The target is rat Protein S100-G.

Target sequence: SAKKSPEEMKSIFQKYAAKEGDPNQLSKEELKLLIQSEFPSLLKASSTLDNLFKELDKNGDGEVSYEEFEVFFKKLSQ

Starting minibinder sequence: DLRREVRRLGERSPEMREQADSFLEWLREREGPLSEEERRRALSEVRFLREFYLEKARRASGEEARENLEMAELLAVMARIVAQ

The two are predicted to dock like this:
Amino acid sequence: SAKKSPEEMKSIFQKYAAKEGDPNQLSKEELKLLIQSEFPSLLKASSTLDNLFKELDKNGDGEVSYEEFEVFFKKLSQ
Amino acid sequence: DLRREVRRLGERSPEMREQADSFLEWLREREGPLSEEERRRALSEVRFLREFYLEKARRASGEEARENLEMAELLAVMARIVAQ
């Protein structure tokens, strides 16, 4: 499929971050839902998602900012 | 065959089994050969995950490093399947 623009990726982030809590941060559960819904190919293993979240949550506060998410997304989109 | 190797590597830990099973299930859900777009996307995802685990291994030591290297090995075999 076509490569998503930064604006489209921000919209996807906000869609899932707005479900509960701080709309500018993704919780672990929100990140899992985002990945399972928007990137369904191979990232279904719960332990893999846990490891990715842990790596992205650099300050250990249980949330992932858009900036952290954007770095991850760029690597996935090649 | 490469699918048998994925199953064999999956026996090394519960985490590797979960990843191997998820990948094999994804393959079974396909109704035919991967389209060129599906192959490129899946290959990109597998290679990203392999590099992710290799980086974790470089930052770790002892058993943790070994575990991450084994996951990267599994992901390398998965990448070979997708690239066919």

All structures and binding outcomes here are computer predictions, not measurements.

Quick sanity check on the binder swaps S22V/K56R/E67K: gain, loss, or wash? A predicted gain, making this the incumbent, the design that later rounds build on until it is beaten. On helix 2, valine rests against target A45, which serine only grazes. On helix 3, R56 reaches target N51, where lysine has no lasting contact. Position 67 on helix 4 stays unengaged, and binder E29 loses its salt bridge to target K44. Closer packing may explain the gain, but no swap is isolated.

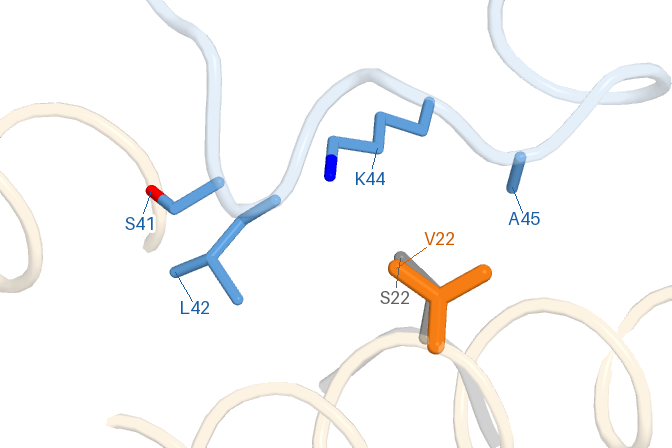
S22V beside target S41, L42, K44 and A45, with the old side chain gray, the new one orange and target residues blue. These views use one predicted model apiece and draw its polar contacts as dashes; the text follows the consensus of the predictions, so the two can differ.

Will E18L/V22S/R56Q let the binder engage the target more strongly? No, predicted binding is far weaker, with no reliable placement. Binder E18, on helix 2, hydrogen-bonds to the backbone of target S46 and S47 and to the S47 side chain. Leucine cannot do that, though disturbing the newly won contacts may also matter.

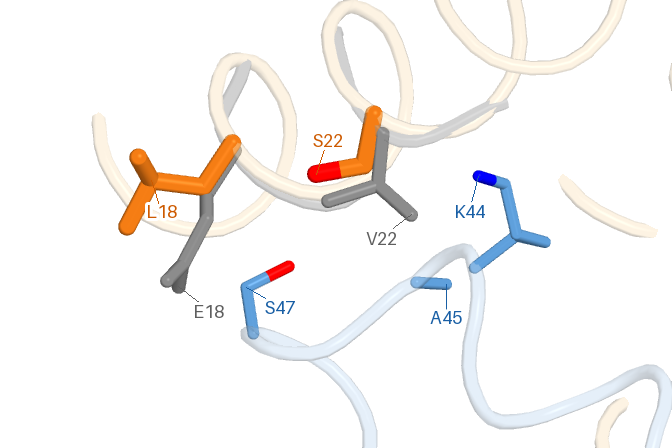
E18L/V22S near target K44, A45 and S47, with the old binder overlaid on the new pose.

Does E18L/Q19M/W26E undermine what the incumbent already does well? Yes, the prediction drops sharply and the pose becomes uncertain. Helix 2 gives up E18, the Q19 amide that bonds to target T48 and the L42 backbone, and the W26 ring lying against target L42. Any of these losses could be responsible.

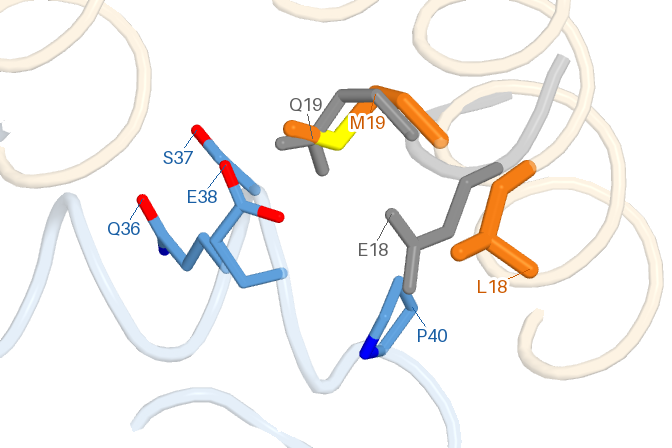
E18L/Q19M near target Q36, S37, E38 and P40, with the old binder overlaid on the new pose.

Is E18P/F52Y/Y53N a gain, a loss, or a wash? A large predicted loss, with no dependable pose. Proline removes the E18 carboxylate and may distort helix 2. On helix 3, the swaps alter F52, which lies against target N51, L52 and E55, and shorten Y53, which hydrogen-bonds to target T48 and N51.

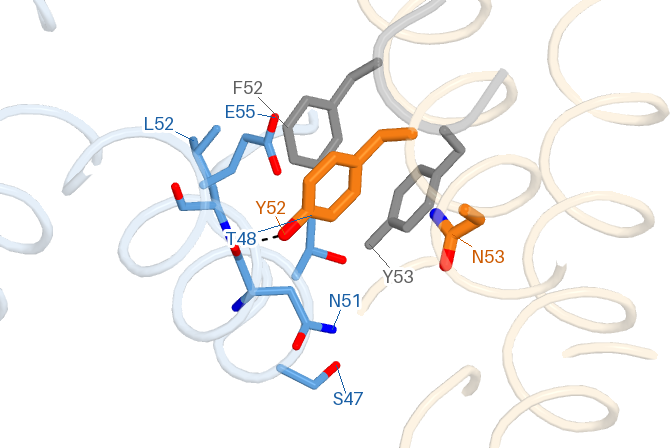
F52Y/Y53N with target S47, T48, N51, L52 and E55.

Will E18N/F23V/L49Y give the binder a stronger hold? No, a far weaker one is predicted, and its position is unresolved. Besides changing E18, this round shrinks binder F23, which touches target L42, and enlarges binder L49, which sits against target L43 and T48. Both size changes could spoil the fit.

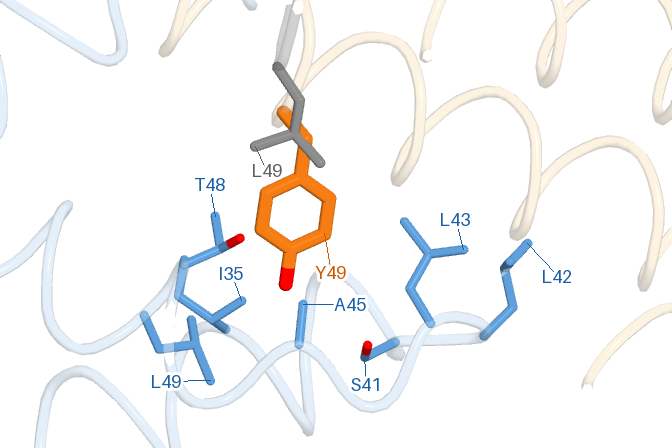
Binder L49Y among target I35, L42, L43, T48 and L49.

Does E18R/E45N undercut the incumbent? Yes, severely, and the model cannot place the binder with confidence. Arginine puts a long, positive donor where E18 accepts hydrogen bonds, a likely mismatch. The helix 3 swap also changes binder E45, which bonds to the backbone of target L42.

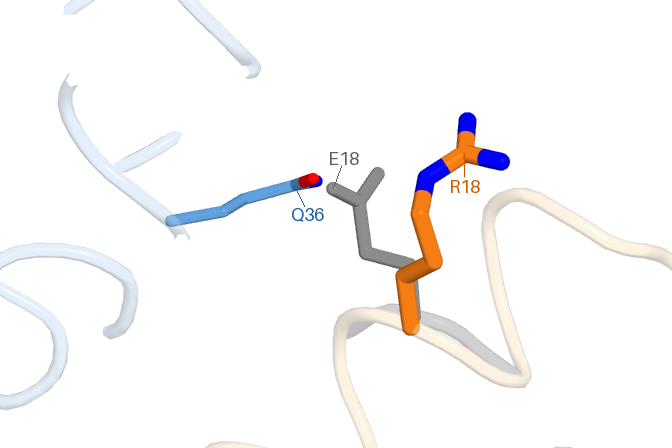
E18R near target Q36, with the old binder overlaid on the new pose.

Quick check on R59H: gain, loss, or wash? A predicted wash, so the incumbent stays. Histidine on helix 3 loses the arginine's salt bridge to target E55, while binder R56 moves against that glutamate. The bridge seems dispensable, perhaps because R56 partly covers for it.

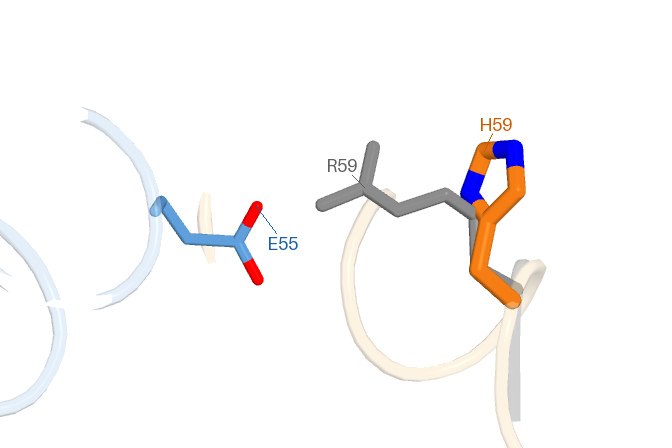
R59H with target E55.

Will E45V/V46A let the binder engage more strongly? Yes, the model expects so, and both swaps join the incumbent. V45 trades glutamate's hydrogen bond for nonpolar contact with target P40, L42, L43 and L76. Binder position 46 only brushes target L42 before and after. Valine looks suited to this greasy patch, but the smaller A46 may contribute too.

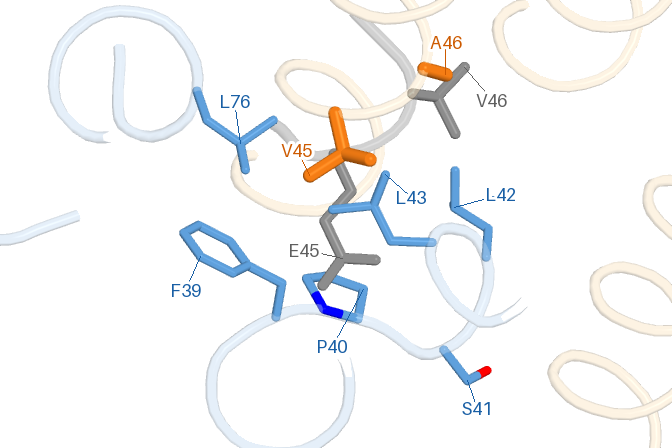
E45V/V46A with target F39, P40, S41, L42, L43 and L76.

Does Y53N/R59N undermine the incumbent's strengths? Yes, by a wide predicted margin. Neither asparagine keeps hold of the target, so the hydrogen bonds to target T48 and N51 vanish along with the R59 salt bridge. Binder E18 and Q19 also lose bonds. Since R59H is tolerated, losing Y53 is the likelier cause.

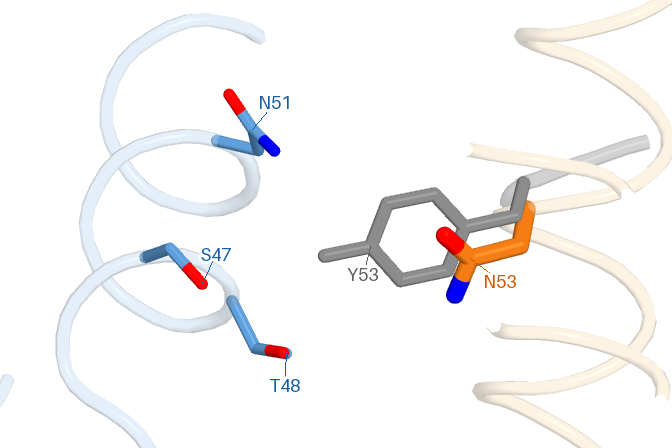
Y53N with target S47, T48 and N51.

Gain, loss, or wash for L49S? A large predicted loss, leaving no trustworthy pose. Binder L49, on helix 3, nestles among target L43, T48 and L52. Serine is probably too small and polar to fill that space, and here a single swap accounts for the result.

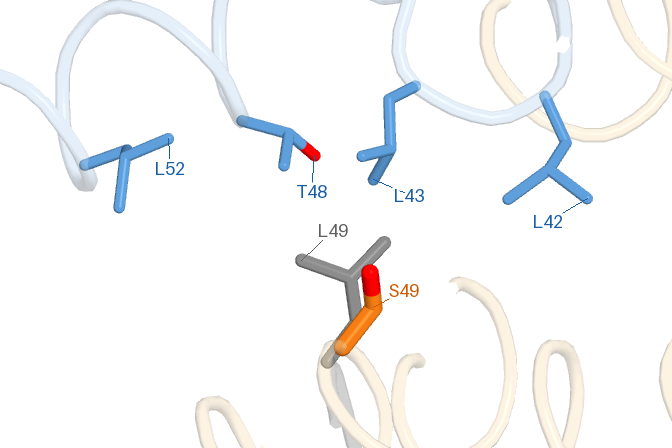
L49S with target L42, L43, T48 and L52.

Will A42G/V45E/A83E tighten the binder's grip? No, predicted binding is about as strong, and the incumbent stands. E45 hydrogen-bonds to target S41 and the L42 backbone while still touching target L42 and L76. Binder position 42 remains marginal and 83 unengaged. Valine at 45 thus appears optional, which cautions against giving it all the credit for the earlier gain.

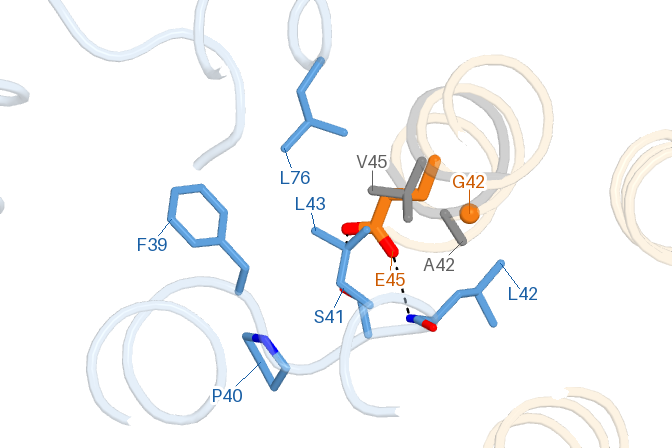
V45E/A42G with target P40, S41, L42, L43 and L76.

Does Q19V/F52L/R56L erode what the incumbent does well? Yes, greatly, and no convincing complex is predicted. Nonpolar side chains cannot make the bonds from binder Q19 to target L42 and T48, or from binder R56 to target N51. The F52 ring goes too, so the causes cannot be separated.

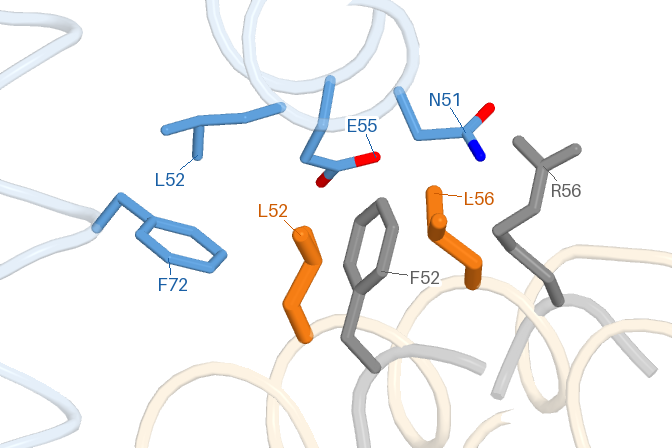
F52L/R56L with target N51, L52, E55 and F72.

Quick sanity check on Q19F: gain, loss, or wash? A steep predicted loss, with the binder's placement in doubt. Glutamine lies against target A45 and links the target's L42 backbone and T48 through hydrogen bonds. A bulky ring with no donor or acceptor presumably cannot serve this polar spot.

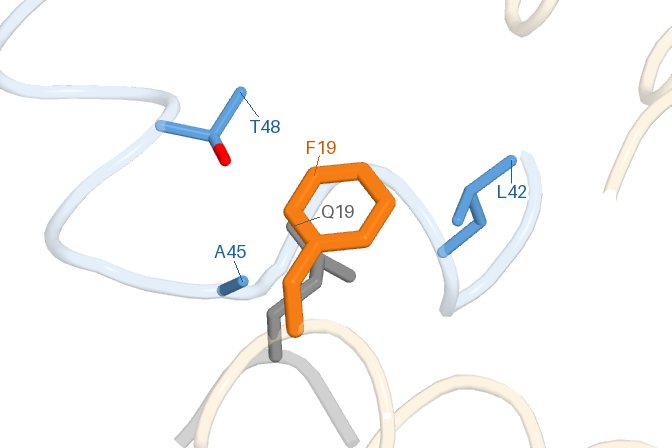
Q19F with target L42, A45 and T48.

Will V22I/A42G/V45E make the binder engage more strongly? No, less strongly in the model. V22 touches target L42, K44 and A45, whereas isoleucine keeps only A45. Binder E45 regains hydrogen bonds but lacks valine's broad packing, and G42 stays peripheral. Those two swaps are tolerated alongside A83E, so suspicion falls on the larger I22.

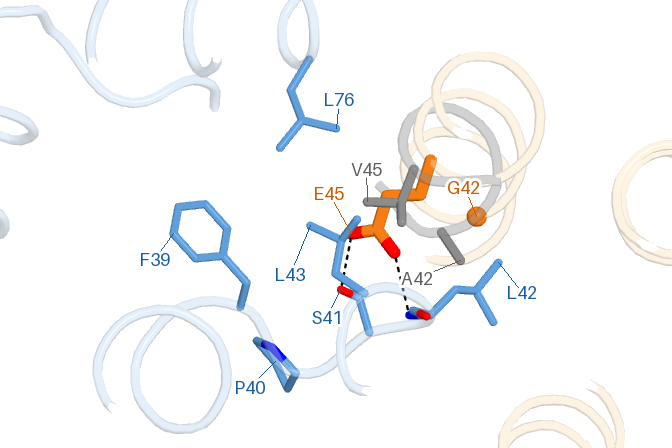
V45E/A42G beside target F39, P40, S41, L42, L43 and L76.

Does E18M/V45N/Y53F undermine the incumbent? Yes, predicted binding falls far and the pose is unreliable. Binder positions 18 and 53 lose their hydrogen-bonding groups, while 45 puts an amide by the target's leucines. This round cannot show what the tyrosine hydroxyl alone is worth.

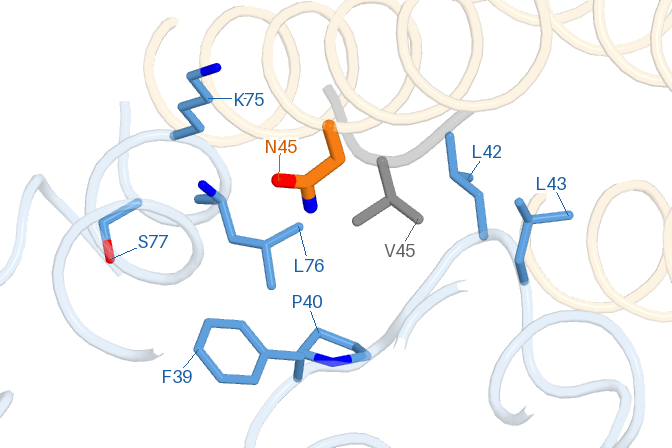
V45N with target P40, L42, L43, K75 and L76.

Is V22Y/F48S a gain, a loss, or a wash? A heavy predicted loss, without a settled pose. Binder F48, on helix 3, spans target L52, F72, K75 and L76, a surface serine is unlikely to cover. Tyrosine may also crowd the target loop where V22 fits.

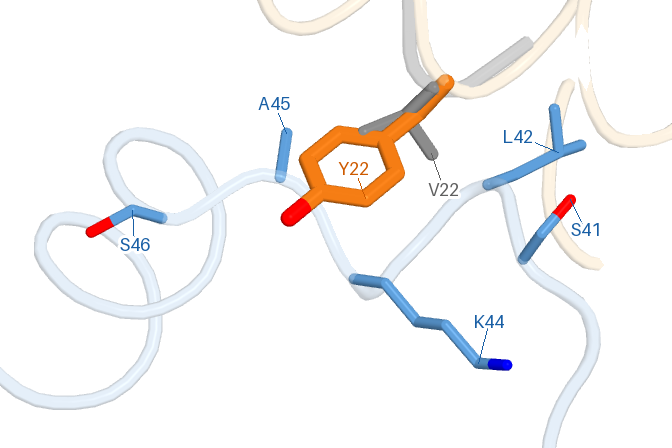
V22Y with target S41, L42, K44, A45 and S46.

Will V22S/F52L/M78I strengthen engagement? No, it is predicted to weaken. S22 exchanges valine's packing for a bond to the backbone of target S41. The binder's new leucine keeps target L52 and E55 and reaches F72, but leaves N51. On helix 4, I78 only skims target L42, which methionine presses against. Looser packing around that leucine is one plausible cause.

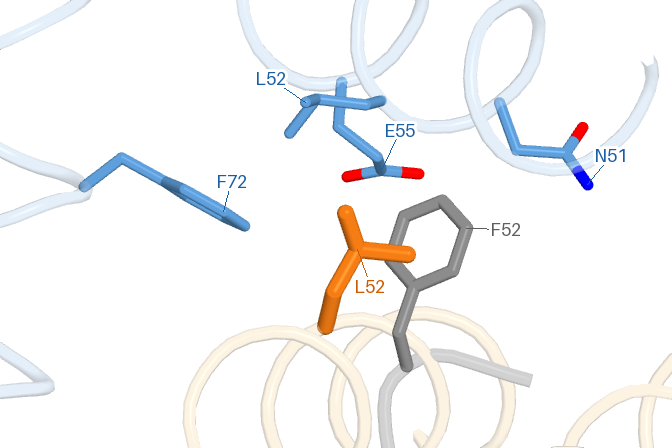
Binder F52L with target N51, L52, E55 and F72.

Does E18T alone undermine the incumbent? Yes, the predicted setback is large. Threonine still touches target A45 but makes none of glutamate's hydrogen bonds to target S46 and S47. Glutamate's reach and charge probably both matter, consistent with the poor showing of every round that replaces it.

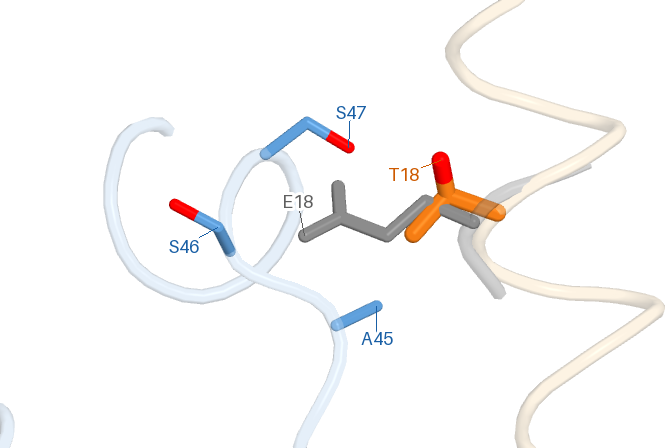
E18T with target A45, S46 and S47.

Quick check on binder E55D: gain, loss, or wash? A predicted gain, and the swap is kept. Neither glutamate nor aspartate at this helix 3 position makes lasting contact with the target, so the contacts do not explain the improvement.

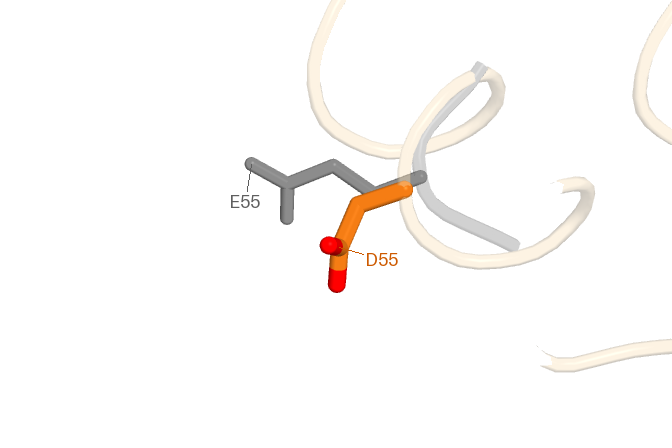
Binder E55D, with no target residue near enough to draw.

The best design overall carries S22V/E45V/V46A/E55D/K56R/E67K. Its predicted binding is far better than the starting design's, with moderate confidence in the modelled interface.

Final sequence: DLRREVRRLGERSPEMREQADVFLEWLREREGPLSEEERRRALSVARFLREFYLDRARRASGEEARKNLEMAELLAVMARIVAQ

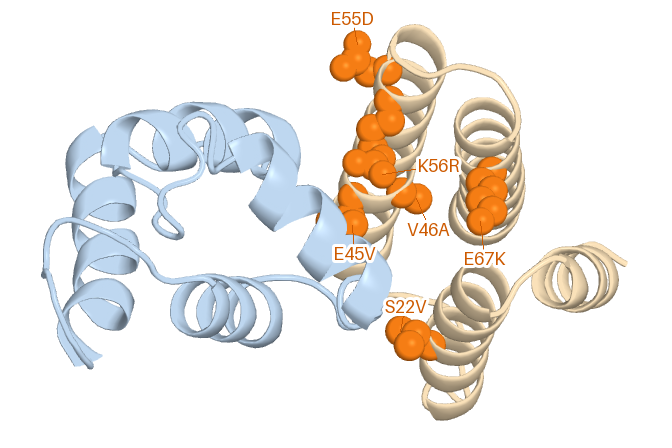
The final complex, with the target pale blue, the binder pale orange and side chains that differ from the start as orange spheres.

The predictions favor a binder that pairs precise hydrogen bonds from helix 2 with nonpolar packing from helix 3. Single swaps make the clearest case for three binder residues: glutamate at 18 for target S46 and S47, glutamine at 19 for target T48 and the L42 backbone, and leucine at 49 for target L43, T48 and L52. Combined swaps suggest, less firmly, keeping phenylalanines at binder 48 and 52 against the surface around target L52, and tyrosine at 53 to reach target T48 and N51.

Around that core, the predictions favor a compact valine at binder 22 and accept either valine or glutamate at 45 alongside A46. Binder R56 and R59 both form salt bridges to target E55 in the best design, though histidine at 59 is tolerated when tried. The changes to avoid are those that strip the hydrogen-bonding groups from binder 18 or 19, put small polar residues at 48, 49 or 53, or, more tentatively, add bulk at 22.